Engineer: The target is AmpD, a bacterial 1,6-anhydro-N-acetylmuramyl-L-alanine amidase. The site mixes acidic and basic side chains with aromatic ones, mostly on loops. How does a helical minibinder satisfy such a patchwork?

The target sequence is MEIENHIIKNIKFVNSPNFNERPENTKICLIVIHSISLPPNVYGNNYVEDFFMNKLITSDHDYFQEIQDMRVSSHLYIKRTGETIQFVPLNMRAWHAGESSFKGIKDCNNYSIGIELEGTDCDIYSNEQYESLIKISRLIIKNYPETNKESIVGHSDISPGRKTDPGNKFEWRRYLDAL

The starting binder, our first reference, is MKIDKEKIIKKFDGLSKEEFEKEFEKLLEEYREAVKEGDGKELAKLLFKIARRHEKRFGKVEDLQQKLQKLV

Analyst: It has to fit those loops while finding partners for the polar groups it covers. All the structures and binding changes here are computed, and none is confirmed by measurement.

Engineer: Is binding lost with R32H and F48S in the binder?

Analyst: Yes, predicted binding declines. In the reference, R32 on helix 2 forms a salt bridge with the target's E99, and F48 on helix 3 rests against the target's D69 and M70. The mutant has no reliable placement. Histidine is shorter than arginine and mostly neutral, and serine offers little packing surface, so either mutation could be responsible.

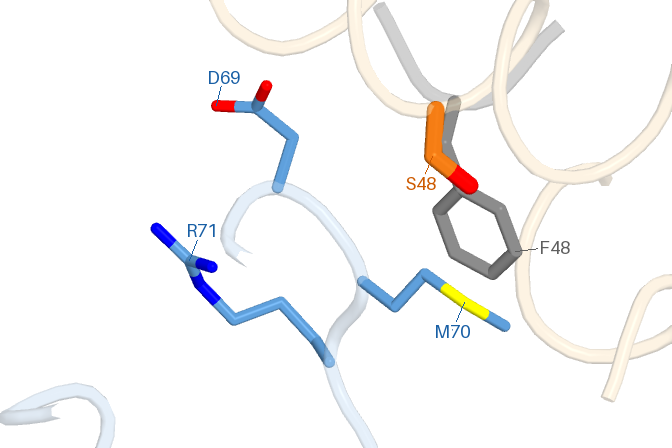
F48S is shown near the target's D69, M70 and R71, with the old side chain gray, the new one orange and target residues blue. Only one of the repeated predictions is pictured each time, with dashes for its possible hydrogen bonds; some don't hold up in repeat predictions, and the text doesn't count them.

Engineer: What would you expect K49Y to do to binding?

Analyst: Probably weaken it. K49, on helix 3, only grazes the target's D69, yet with tyrosine the model finds no convincing complex. Perhaps a positive charge near that aspartate matters even without close contact.

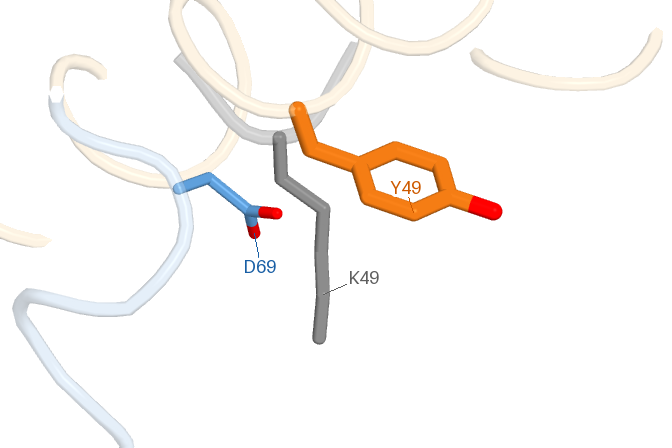
K49Y is shown beside the target's D69.

Engineer: Would the mutant with F48L and K70E be a stronger or weaker candidate?

Analyst: Weaker, by prediction. K70, on helix 4, pairs its backbone with the target's E99, packs against it and forms a salt bridge with the target's D107. Glutamate would bring a negative charge to both acids, while leucine removes the ring lying against D69 and M70. The mutant's position is uncertain, and I can't separate the two effects.

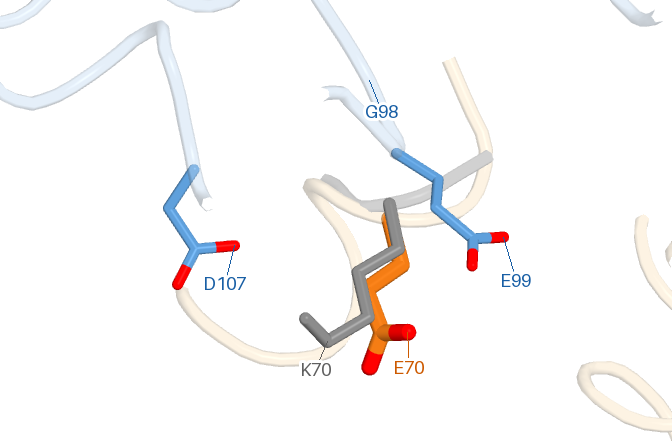
K70E is shown with the target's G98, E99 and D107.

Engineer: Do Q69D and L71M make a better or worse binder?

Analyst: Neither; it is predicted to stay comparable, so we keep the reference. The binder's Q69, on helix 4, hydrogen-bonds to the target's R93 and packs against its W95. Aspartate exchanges these for a salt bridge with R93 and a backbone hydrogen bond with the target's G98, apparently an even trade. Methionine at 71 only brushes the target's R162, as leucine does.

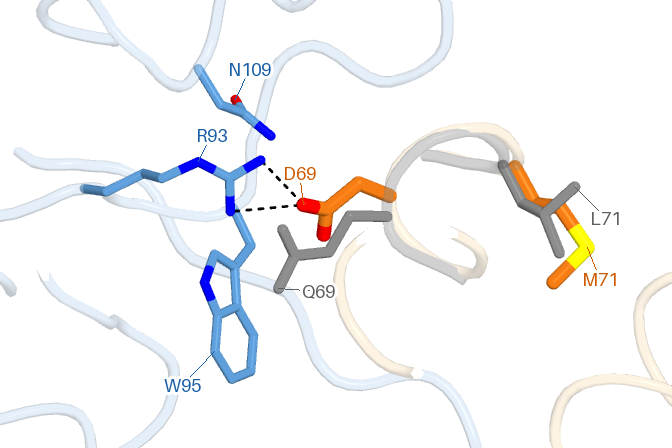
Q69D and L71M are shown with the target's R93, W95 and N109.

Engineer: Is binding diminished with Y31M and K49E?

Analyst: Yes, diminished in the prediction. Y31, on helix 2, has only a glancing contact with the target's R162, as K49 does with the target's D69. The mutant has no dependable pose. Repulsion between the new glutamate and D69 is plausible, though losing the tyrosine may also count.

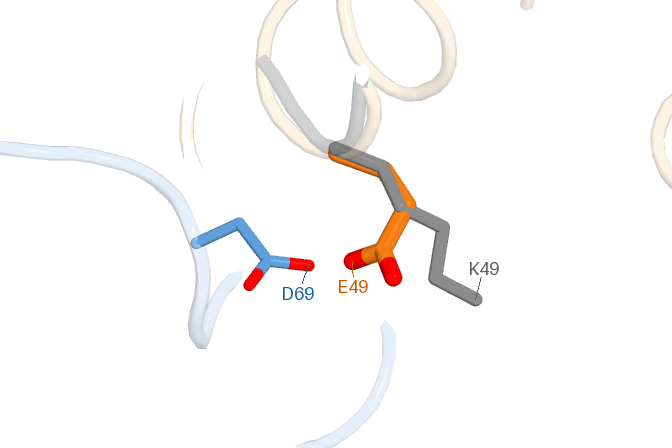
K49E is shown near the target's D69, with the mutant laid onto the reference pose.

Engineer: Rank Y31N with K49E against the reference: which binds more strongly?

Analyst: The reference, according to the model, which again can't place the mutant with confidence. Neither polar asparagine nor nonpolar methionine at 31 works alongside K49E. That shared charge reversal is a natural suspect, but both mutants also lack the ring near the target's R162.

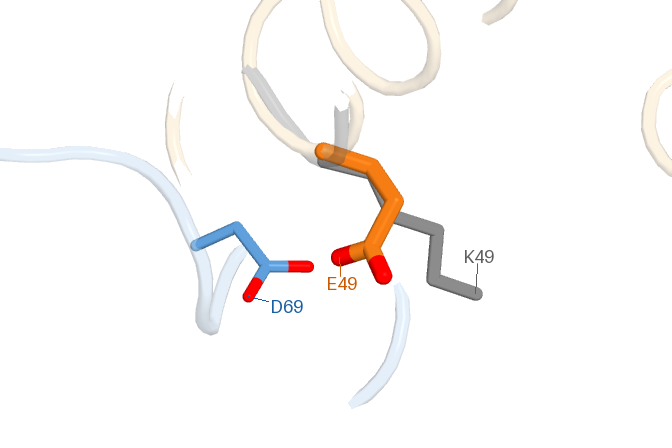
K49E from this mutant is overlaid on the reference pose beside the target's D69.

Engineer: Does Q65E cost any binding?

Analyst: No, it brings a predicted gain, and this mutant becomes the reference. Q65, on helix 4, lightly touches the target's W95. Glutamate keeps that contact and also skims the target's R71. Attraction to the arginine could help, although no salt bridge appears.

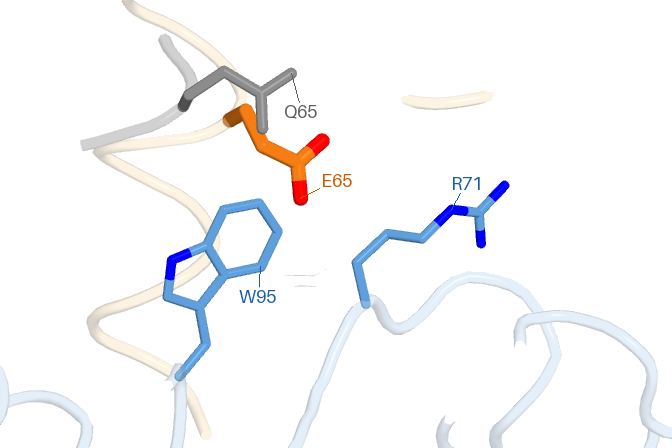
Q65E is shown with the target's R71 and W95.

Engineer: What should V35A do to binding, if anything?

Analyst: Probably nothing, so it isn't adopted. On helix 2, alanine packs against the target's R162 as valine does, and the binder's Y31 gains a hydrogen bond to that arginine. Valine's extra bulk seems dispensable.

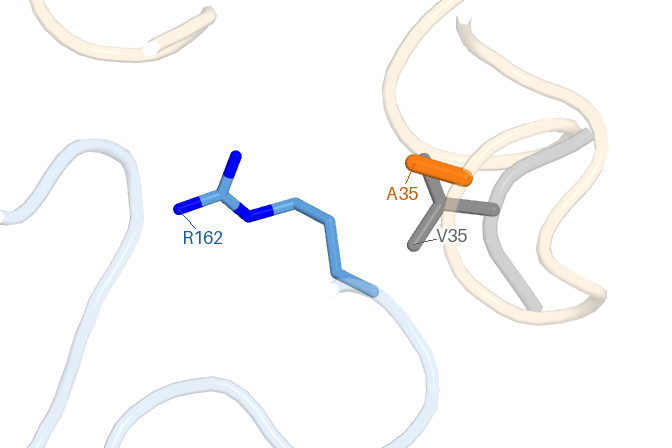
V35A is shown beside the target's R162.

Engineer: Is the mutant with K70R and V72D a stronger or weaker candidate?

Analyst: Far weaker, the prediction says. The binder's terminal V72 nestles against the target's own V72 and H96, and makes a backbone hydrogen bond to the target's R162. The mutant has no credible pose. Arginine preserves the charge that K70 presents to E99 and D107, so I suspect the cost of burying aspartate in valine's place, though that isn't isolated.

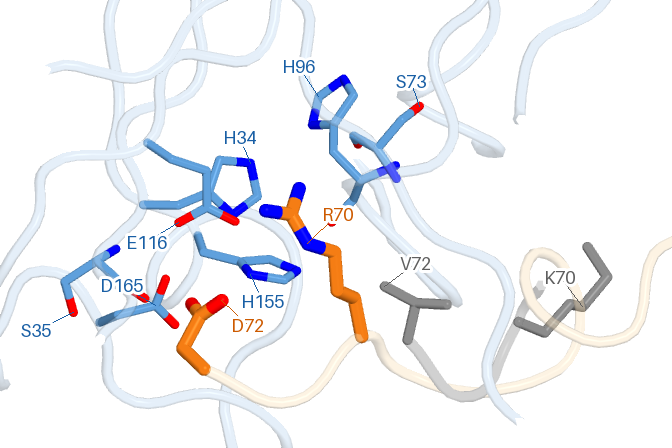
V72D and K70R are laid onto the reference pose, with target residues including H34, H96, E116, H155 and D165.

Engineer: Do Q69D and K70Y together give a better or worse binder?

Analyst: A much worse one is predicted, with no trustworthy placement. Q69D is tolerated alongside L71M in the starting design, which points toward K70Y without proving it. Tyrosine can't reproduce lysine's salt bridge with the target's D107, and its bulk may disturb the backbone pairing with E99.

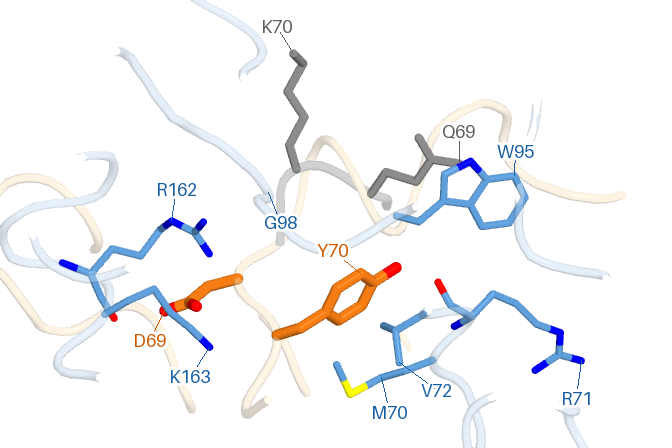
K70Y and Q69D are overlaid on the reference pose, with target residues including R71, W95, G98 and R162.

Engineer: Is binding diminished with V35A and K70R?

Analyst: No, it is predicted to hold about level, and the reference stands. R70 keeps the backbone bond to the target's E99 and moves the salt bridge from D107 to E99. A35 still packs against the target's R162, and the binder's E65 settles against the target's W95. Arginine thus looks acceptable at 70, which strengthens the case against V72D.

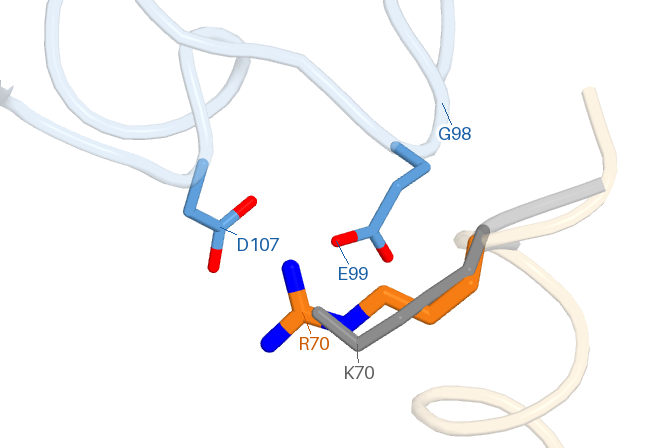
K70R is shown with the target's G98, E99 and D107.

Engineer: Which binds more strongly, K45I or the reference?

Analyst: The mutant is predicted to be stronger and becomes the reference. K45, on helix 3, both packs against the target's E66 and forms a salt bridge with it. Isoleucine keeps only the packing, while the binder's V72 gains a backbone hydrogen bond to the target's K163. Exposed salt bridges often contribute little because water competes for both charges, so this one may be expendable.

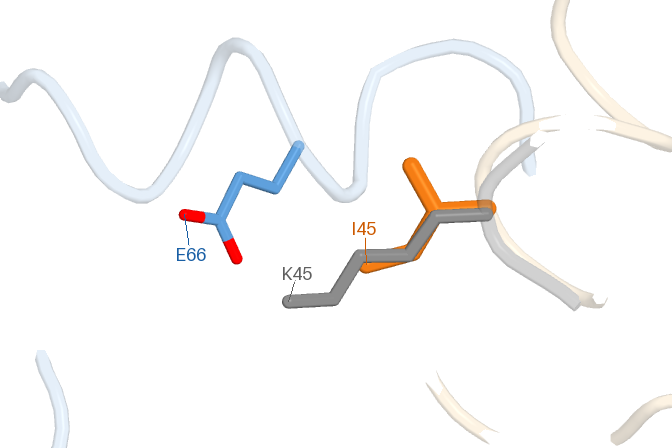
K45I is shown beside the target's E66.

Engineer: Is binding lost with F48H and V61S?

Analyst: No, predicted binding improves, and both carry forward. H48 packs against the target's D69 and M70 as phenylalanine does, and a more polar ring may suit that partly charged surface. Position 61, in a binder loop, makes no lasting target contact with either side chain, but serine could act indirectly.

The binder's K41 and K49 gain salt bridges with the target's E66 and D69, respectively. Meanwhile V35 leaves R162, K70 loses its backbone bond to E99, and the binder's V72 stops packing against H96. With so much shifting, neither mutation can take the credit alone.

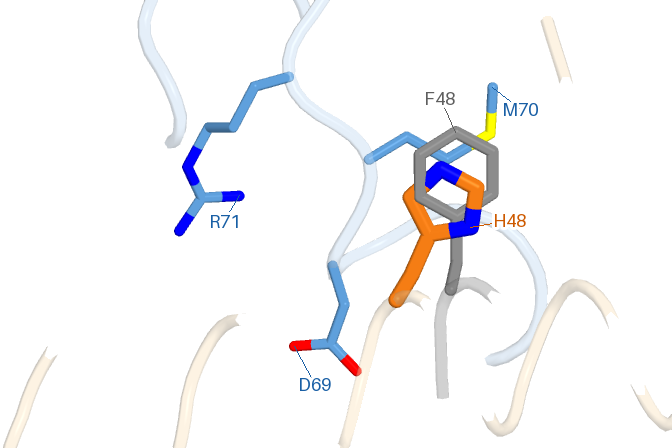
F48H is shown with the target's D69, M70 and R71.

Engineer: What would you expect from Q69M?

Analyst: Probably much weaker binding. Methionine keeps the packing against the target's W95 but loses glutamine's hydrogen bond to the target's R93. Since aspartate can be tolerated here, the position seems to need a polar group.

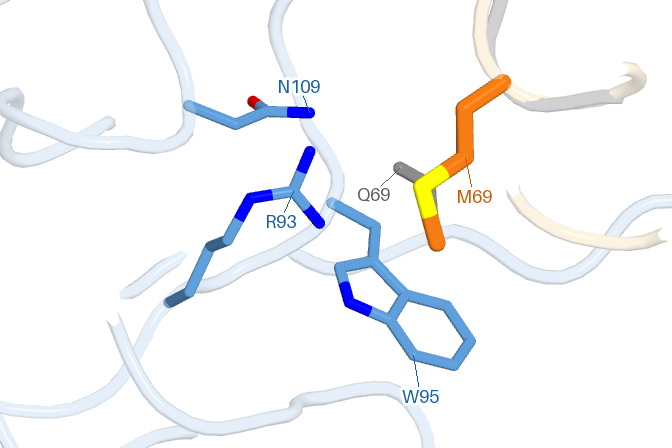
Q69M is shown with the target's R93, W95 and N109.

Engineer: Would V35A with L71A be a stronger or weaker candidate?

Analyst: Stronger, the model suggests, so both are kept. L71 only brushes the target's R162, whereas A71 pairs its backbone with the target's E99. A35 restores packing against R162, Y31 packs against and hydrogen-bonds to that arginine, and R32 regains its salt bridge with E99. In exchange, the binder gives up K41's bridge to E66, H48's packing on D69 and Q69's bond to R93.

Smaller side chains may let the helices sit closer. V35A alone is neutral in an earlier reference, so L71A or the combination probably matters.

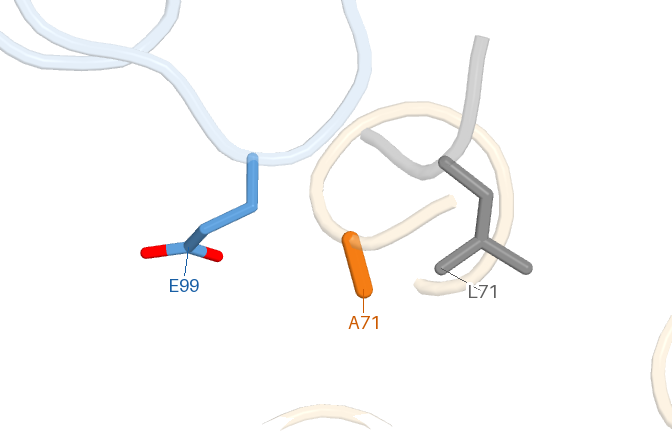
L71A is shown near the target's E99, with the previous binder laid onto the new pose.

Engineer: Which design is best overall?

Analyst: That one, carrying V35A, K45I, F48H, V61S, Q65E and L71A. It has a confidently modelled interface and is predicted to bind far better than the start.

Its sequence is MKIDKEKIIKKFDGLSKEEFEKEFEKLLEEYREAAKEGDGKELAILLHKIARRHEKRFGKSEDLEQKLQKAV

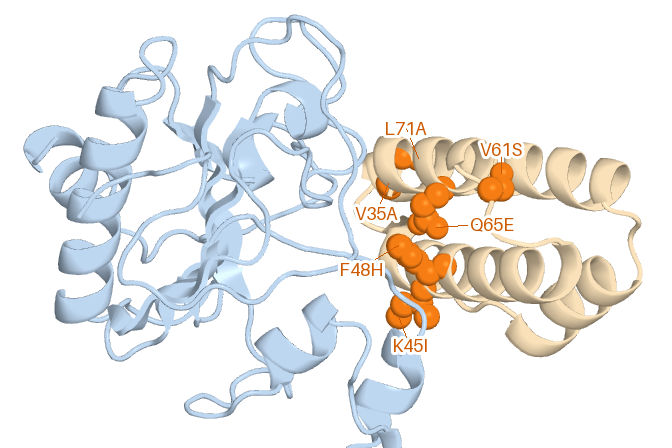
The final complex shows the target in pale blue, the binder in pale orange and the side chains that differ from the start as orange spheres.

Engineer: So what does this target want from a binder?

Analyst: The predictions favor a closely fitted end to helix 4. Binder position 69 wants a polar side chain: in the final model, glutamine packs against the target's W95 and hydrogen-bonds to the backbone of its R71. Position 70 suits lysine or arginine near the target's E99 and D107, and the backbones of 70 and 71 pair with E99. Alanine at 71, valine at 72 and glutamate at 65 complete that region.

On helix 3, they favor histidine at 48 against the target's M70 and R71, lysine at 49 opposite its D69, and isoleucine over lysine at 45. On helix 2, Y31 and A35 meet the target's R162, while R32 pairs with its E99.

They disfavor methionine at 69 and tyrosine at 49. On the less direct evidence of paired mutations, they also argue against acids at 49, 70 or 72, tyrosine at 70, and removing the ring at 48.